# Mutating a minibinder against a Dyella DUF1579 protein

The target, a DUF1579 domain-containing protein from Dyella: MNGEWQWMAGRWEREERISATRWGPAGVARGCIDARIELGGRLLVQDYRHDRDGATALRVHAVFVAEPAGRVSLYWFDSCGFLPQEPAAGAWCDEVLTIVRRSPRGQTRHRYTPRDAQASRLELASSFDDGVSWEPLMETTYHRIGD

The starting design, a 90-residue helical minibinder: SKYMVPLSPEEEDAIIKLVREGSKEELKKYVKKLKKKGPTPEVVSSLAVILAVAAQTWDFNLFNYVIKQFKKLGFTEEQIREIIREIPGN

Folding the sequences together gives this model.
């Protein structure tokens, strides 16, 4: 089950709760996901759109690659235009998928938690002290809207 | 790099700290000082750190603010795209 992506595939809509910044208040955005299993279960390919205030603020094309021993590699491409220098590393632990995206400027942690066939969670947090502490960035409840 | 020079770890950390912990007014003053120096590789590199932190934290208001500053320095949209591609990503 873990690493086979069945519960992550499909079309999803999500309410995204975003933490306040000095440049804007905390708020709610809408996420739209179209994810599909490829190459016989080796890949999950996710297309994600993040909308806020009636406009698209971010688009992502992400490829999750199943690795031995419950490990996962994430290749992330987004509309901001940054190029990945290497895939992000992750793993399943206690039915939670944790992936950390690293750069010289800090880290973003993604935690994917299945809830049931129709709902799941994503939590994002940032670290600026090399993973010693994590600040909440975004909380998400996904709802499946199709296959 | 056509547009940027490496910053020291100390310079980069100071900018990251300002973005994370400083007030909006403090960051705007810093960007104003950068722009007075003109579109030098050092200024581009410093703005690029701000841009990268904004992207990492999903602060699209700050992201767009920095893009606007590149335009005010005379960079075209294509040049800004080239600059972004040179920034080390996640």
């Amino acid at each position: 089950m873990n690493g086979e992506w069945q519960w992550m595939a499909g079309r999803w809509e999500r309410e995204e709760r975003i933490s306040a910044t000095r440049w804007g208040p905390a708020g709610v955005a809408r996420g739209c996901i179209d994810a599909r299993i490829e190459l016989g279960g080796r890949l999950l390919v996710q297309d994600y759109r993040h909308d806020r205030d009636g406009a698209t603020a971010l688009r992502v094309h992400a490829v999750f690659v199943a690795e031995p021993a419950g490990r996962v590699s994430l290749y992330w491409f987004d509309s901001c235009g940054f190029l990945p220098q290497e895939p992000a590393a992750g793993a399943w632990c206690d039915e939670v998928l944790t992936i950390v995206r690293r750069s010289p400027r800090g880290q973003t942690r993604h935690r994917y938690t299945p809830r049931d066939a129709q709902a799941s969670r994503l939590e994002l947090a940032s670290s600026f002290d090399d993973g010693v502490s994590w600040e909440p960035l975004m909380e998400t409840t996904y709802h499946r809207i199709g296959d | 790099s056509k547009y940027m020079v490496p910053l020291s770890p100390e310079e980069e950390d100071a900018i990251i700290k300002l973005v994370r912990e400083g007030s909006k007014e403090e960051l705007k003053k810093y960007v104003k000082k950068l722009k007075k120096k003109g579109p030098t590789p050092e200024v581009v590199s410093s703005l690029a750190v701000i841009l990268a932190v904004a992207a990492q934290t999903w602060d699209f208001n700050l992201f767009n603010y920095v893009i606007k500053q590149f335009k005010k320095l005379g960079f075209t949209e294509e040049q800004i795209r080239e600059i972004i591609r040179e920034i080390p990503g996640n």

The site combines strands and loops. The target's strands present Y48, H50, A57, L58, L124, L137 and M138, while its loops contribute T21 to W23, C80 to P87, P104, R105 and F128.

All structures and binding effects here come from a computer model, not from measurement. Each round mutates the parent sequence, meaning the best binder so far.

## Round 1: D13N/V49T/W58R

Binder W58 lies against target Y48, H50, L58, W76, L124, L137 and M138, V49 touches target R105, and D13 has no lasting contact. What does D13N/V49T/W58R do?

Predicted binding is about unchanged, and the parent sequence stays. R58 trades the tryptophan's packing for a hydrogen bond to target Y48, while N13 and T49 have no regular partner. The contacts do not explain why so much lost packing is tolerated.

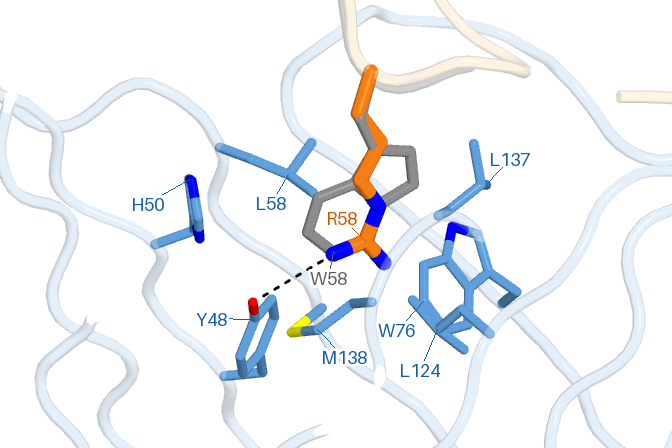
W58R among target Y48, H50, L58, W76, L124, L137 and M138, with the old side chain gray, the new one orange and target residues blue. Only one of the repeated predictions is pictured each time, with dashes for its possible hydrogen bonds; the text counts only contacts that most of the models share.

## Round 2: V19F/F63L

Binder V19 grazes target R22, and F63 rests on target C80 and F82. How does V19F/F63L fare?

It is a much poorer predicted binder. The pose shifts, with F19 reaching target R22 and W23 and L63 only skimming the surface. Losing the ring beside target F82 may be responsible, but so may the added bulk at 19.

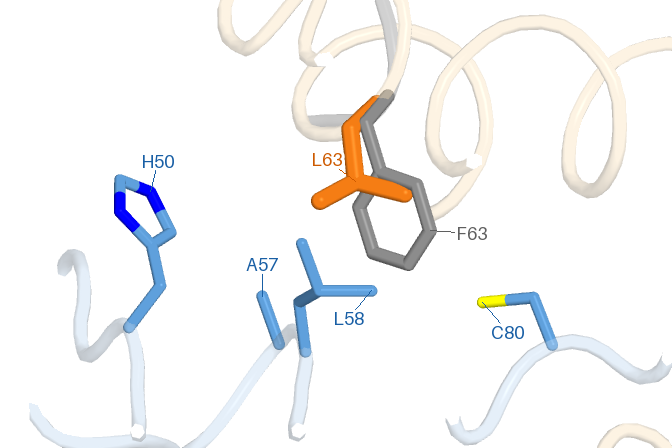
F63L near target H50, A57, L58 and C80, with the old binder laid onto the new pose.

## Round 3: K32D

Binder K32, in helix 2, makes no consistent target contact. Does K32D matter?

The predicted loss is large, and the model cannot place the binder reliably. Contacts offer no explanation, though aspartate reverses the charge and may destabilize the helix.

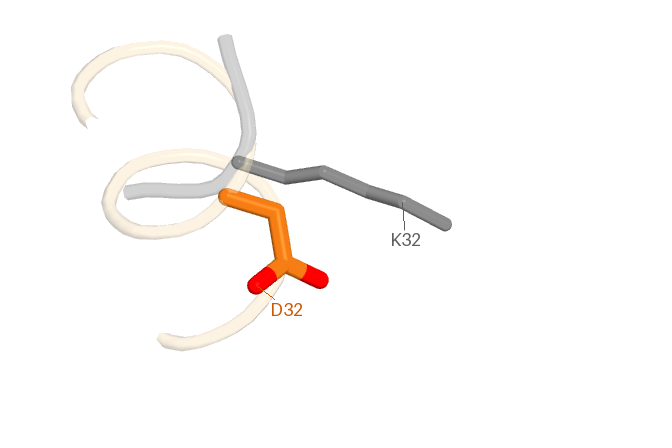
K32D, with no target residue close enough to draw.

## Round 4: I84Y

In helix 5, binder I84 sits against target G81 and F82. What follows from I84Y?

The modelled interaction gets much weaker. Y84 keeps those partners and adds target C80, but binder F63 loses target F82 and binder W58 loses target L137. The larger ring may displace other interface side chains.

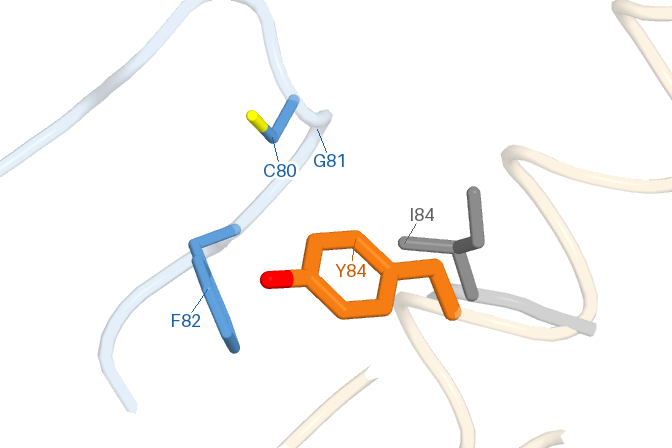
I84Y beside target C80, G81 and F82.

## Round 5: Y30F/L62K/N90P

Binder L62 touches target W23, N90 meets target R101 and R102, and Y30 has no stable contact. What happens with Y30F/L62K/N90P?

The design is less likely to bind, by the model. In a shifted pose, P90 contacts target F82 and R101, while F30 and K62 engage nothing steadily. Losing leucine beside target W23 is one plausible cause, untested alone.

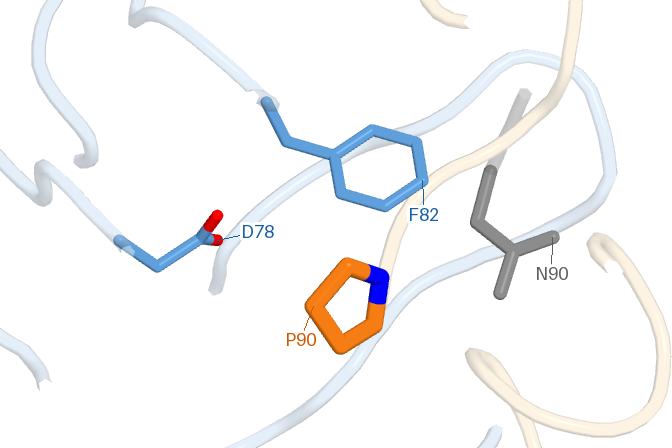
N90P near target D78 and F82, with the old binder laid onto the new pose.

## Round 6: V53D/G89H/N90L

Binder V53 brushes target F128, G89 shares a backbone hydrogen bond with target L83, and N90 touches target R101 and R102. Where does V53D/G89H/N90L lead?

The modelled interaction holds about level, so the mutations are not kept. H89 meets target F82, L90 adds target E86 and A88, and D53 only grazes target R105. Losses elsewhere, including binder E12's salt bridge to that arginine, may offset the additions.

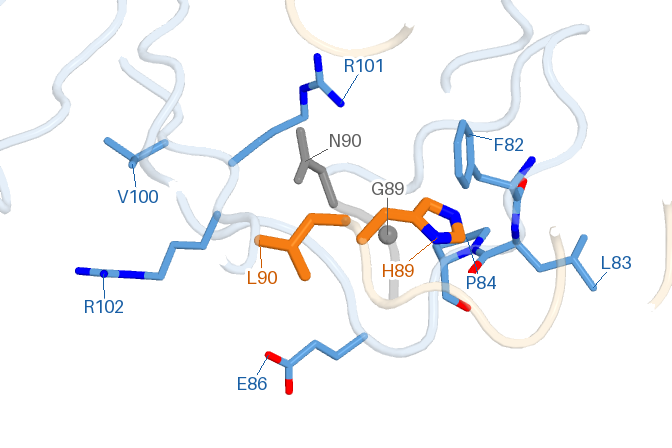
N90L and G89H with target F82, L83, P84, E86, V100, R101 and R102.

## Round 7: N90A

Binder N90 ends the chain against target R101 and R102. What is the effect of N90A alone?

The result is a predicted loss. A90 makes only glancing contact with target R101 and S103. Since leucine is tolerated in round 6, alongside other mutations, reach may matter more here than polarity.

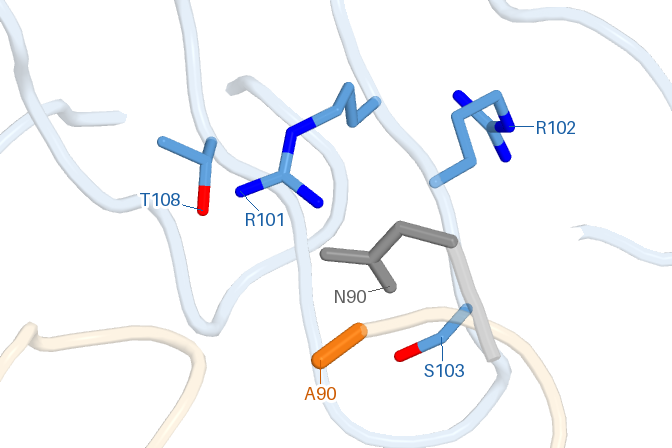
N90A near target R101, R102, S103 and T108.

## Round 8: F60H

Binder F60, in helix 4, lies on target A57 and L58. How does the model respond to F60H?

The variant is a far poorer predicted binder, with no dependable pose. A smaller, more polar ring probably suits this nonpolar patch less well.

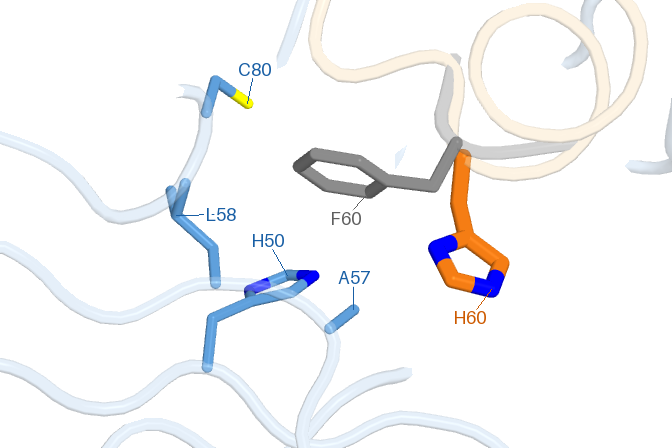
F60H near target H50, A57, L58 and C80, with the variant laid onto the earlier design's pose.

## Round 9: A52D/D59N/P88Y

Binder A52 touches target R105, D59 hydrogen-bonds to target T21, and P88 contacts target P104 and R105. What does A52D/D59N/P88Y bring?

It brings a predicted gain and becomes the parent sequence. D52 forms a salt bridge with target R105 and hydrogen-bonds to that residue's backbone and to target S103. N59 leaves target T21 for W23, and Y88 spreads across target F82 to P84, S103 and P104. The new charge pair is an appealing explanation, but this round cannot separate the three mutations.

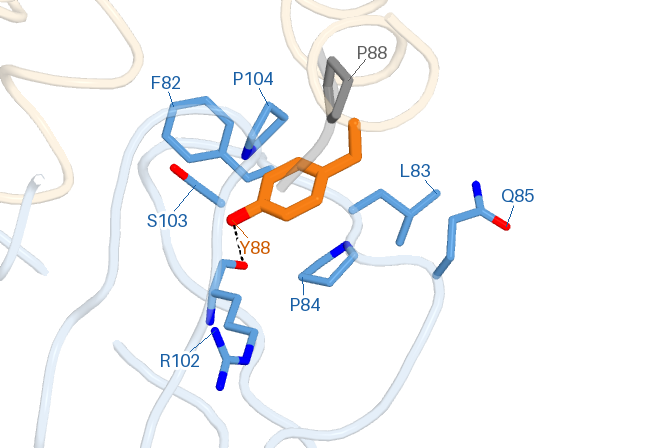
P88Y with target F82, L83, P84, Q85, R102, S103 and P104.

## Round 10: L51F/L62D/F63M

Binder L51 just reaches target F82, L62 rests on target W23, and F63 meets target C80 and F82. How does L51F/L62D/F63M compare?

By the model, it is far less likely to bind, and its placement is uncertain. Added bulk at 51, a charge at 62 or the missing ring at 63 could each contribute.

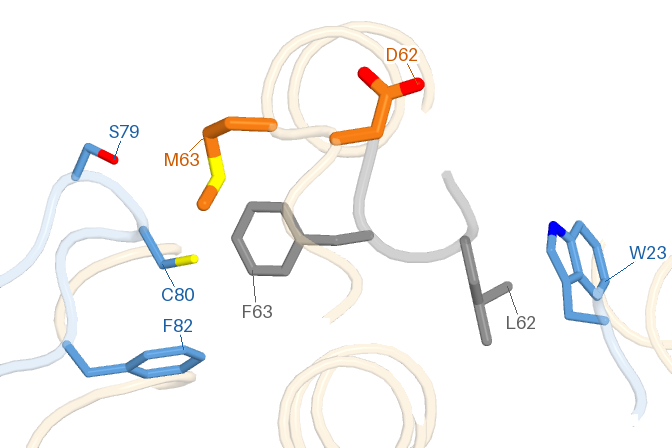
F63M and L62D near target W23, S79, C80 and F82, with the variant laid onto the earlier design's pose.

## Round 11: F60D

Binder F60 now contacts target H50, R52, A57, L58 and C80. What comes of F60D?

A large predicted loss follows, with no trustworthy pose. Together with F60H, this suggests that the position needs nonpolar bulk, even with a target arginine nearby.

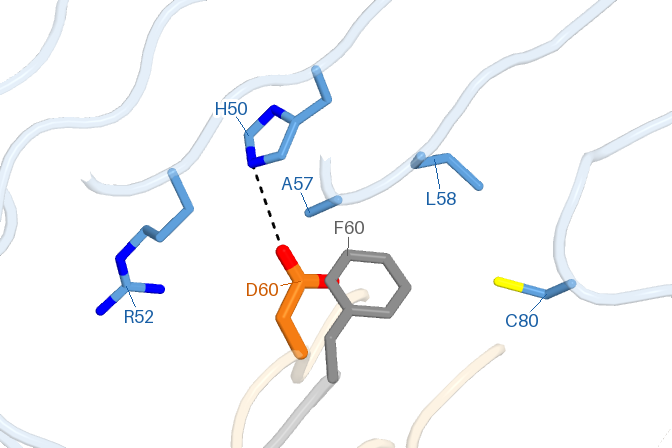
F60D with target H50, R52, A57, L58 and C80.

## Round 12: Y88P

Binder Y88 spans the target loops carrying F82 and P104 and hydrogen-bonds to the backbone of target R102. What happens when Y88P restores proline?

The modelled interaction gets stronger, and the mutation is carried forward. P88 touches only target P104, but binder G89 gains a backbone hydrogen bond with target Q85, and binder N90 engages target P87. Proline's rigidity may help position the tail. Round 9's predicted gain thus seems to come despite the tyrosine.

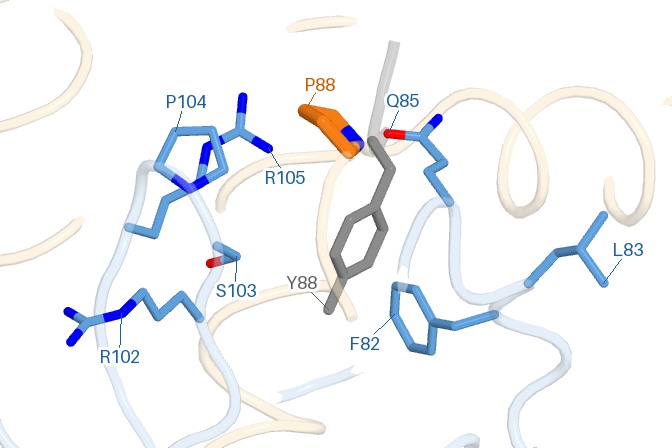
Y88P with target F82, L83, Q85 and R102 to R105.

## Round 13: N61D

Binder N61, in helix 4, has no persistent target partner. Does N61D make a difference?

Predicted binding stays much the same, and the parent sequence keeps asparagine. D61 also finds no partner, which may be why its charge matters little.

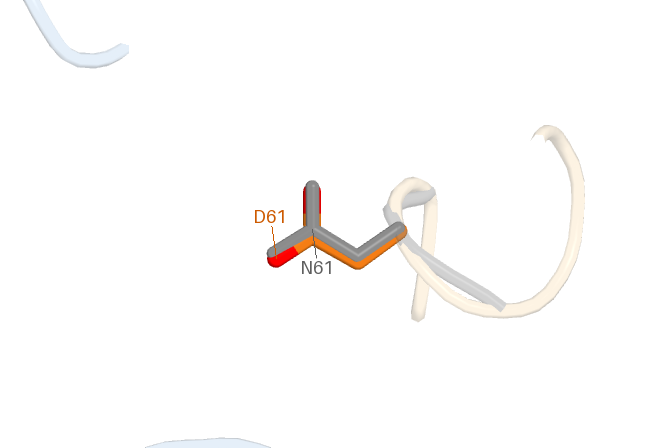
N61D, with no target residue near enough to show.

## Round 14: K35Q/N59D

Binder N59 lies against target W23, while K35 has no sustained contact. What does K35Q/N59D change?

This is a better predicted binder and becomes the parent sequence. The restored D59 hydrogen-bonds to target T21 and the backbone of target R22 and W23, and binder N61 now engages W23 too. A carboxylate suits a loop offering hydroxyl and backbone NH donors, so D59 is a plausible cause. Q35 stays off the interface, though an indirect contribution cannot be excluded.

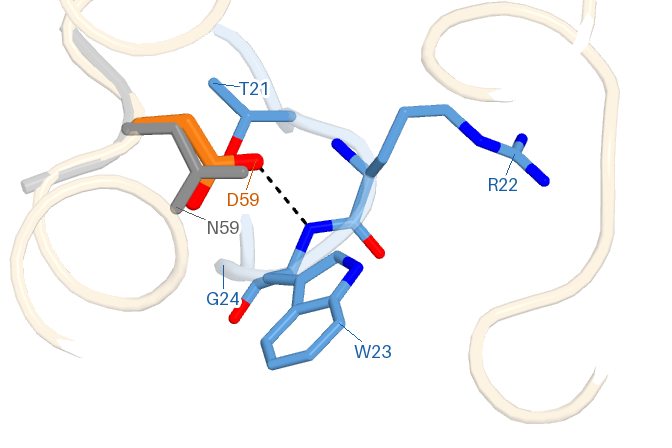
N59D beside target T21, R22, W23 and G24.

## Round 15: W58R/F63Y/Y65W

Binder W58 covers the target's strands around Y48 and L124, F63 touches target C80 and F82, and Y65 meets target W23. How does W58R/F63Y/Y65W turn out?

The modelled interaction becomes far weaker. R58 makes only a hydrogen bond to target Y48, Y63 and W65 keep their predecessors' partners, and binder D59 loses its bonds to the target backbone. Because W58R is tolerated in round 1, the cause may lie in the enlarged rings, the combination or the changed parent sequence.

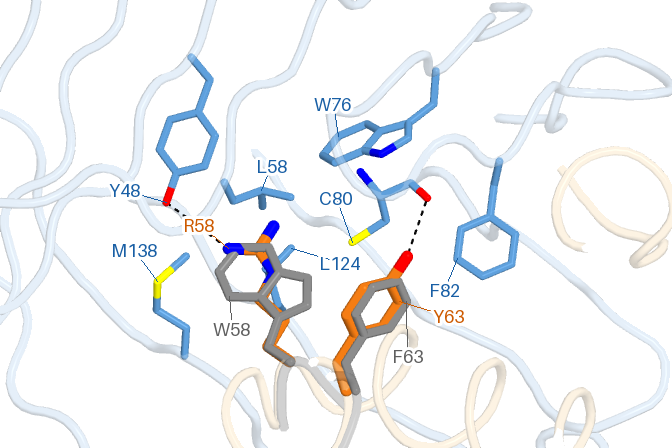
W58R and F63Y with target Y48, L58, W76, C80, F82, L124 and M138.

## Round 16: L51H

Binder L51, in helix 3, has only marginal contact with target F82. What does L51H do?

It produces a large predicted loss. H51 skims target C80, while binder D52 loses its hydrogen bond to target S103 and binder D59 its bonds to the target backbone. Leucine may support the binder's own packing, holding those aspartates in place.

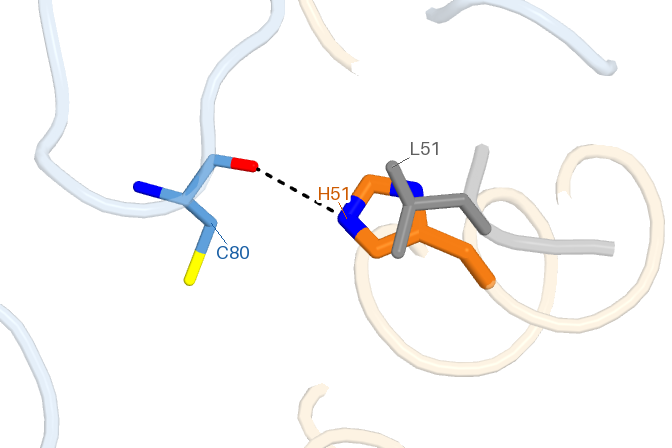
L51H near target C80.

## Round 17: I16K

In helix 1, binder I16 leans on target R105. How does I16K fare?

It is a poorer predicted binder and is dropped. K16 scarcely reaches target P104 and R105, and binder V53 loses its contact with that arginine. Lost nonpolar packing and repulsion between positive charges are likely reasons.

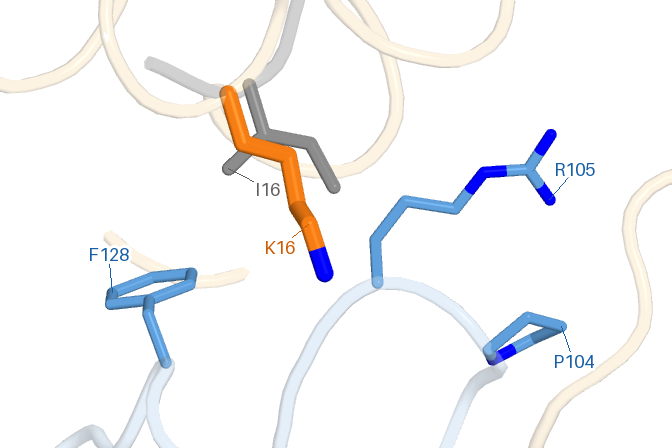
I16K near target P104, R105 and F128.

## The resulting design

The best design overall is the parent sequence from round 14: SKYMVPLSPEEEDAIIKLVREGSKEELKKYVKKLQKKGPTPEVVSSLAVILDVAAQTWDFNLFNYVIKQFKKLGFTEEQIREIIREIPGN

With positions 59 and 88 restored, it differs from the start only by K35Q/A52D, yet it is a far better predicted binder, with a confidently modelled interface. Of the two, only D52 contacts the target, making it the likelier contributor, although neither mutation is tested alone.

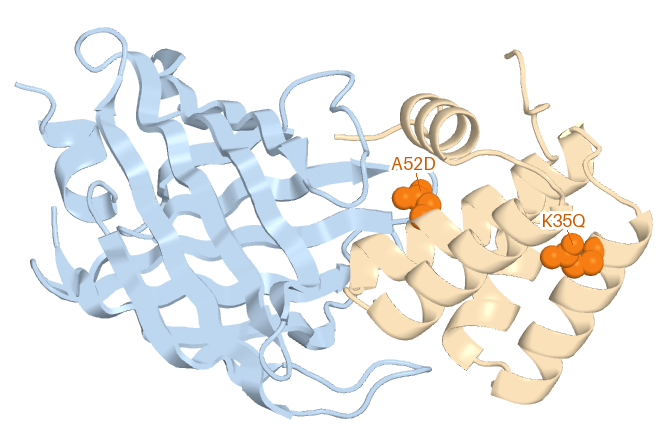
The whole final complex, with the target pale blue, the binder pale orange and the K35Q/A52D side chains as orange spheres.

## What this target wants from a binder

The predictions favor aspartates at binder positions 52 and 59, the first facing target S103 and R105 and the second the target's T21 to W23 loop. Nonpolar side chains complete the interface: binder F60 on target A57 and L58, I84 on target G81 and F82, and I16 beside target R105. Binder L62 and F63 also look worth keeping, though the evidence comes from combined mutations. Binder W58 packs broadly, but its necessity is unsettled. In the binder's tail, the model prefers proline to tyrosine at 88 and asparagine to alanine at 90.

The predictions argue against polar replacements at binder position 60, tyrosine at 84 and lysine at 16. They also disfavor L51H and K32D, so positions with little or no target contact still call for care.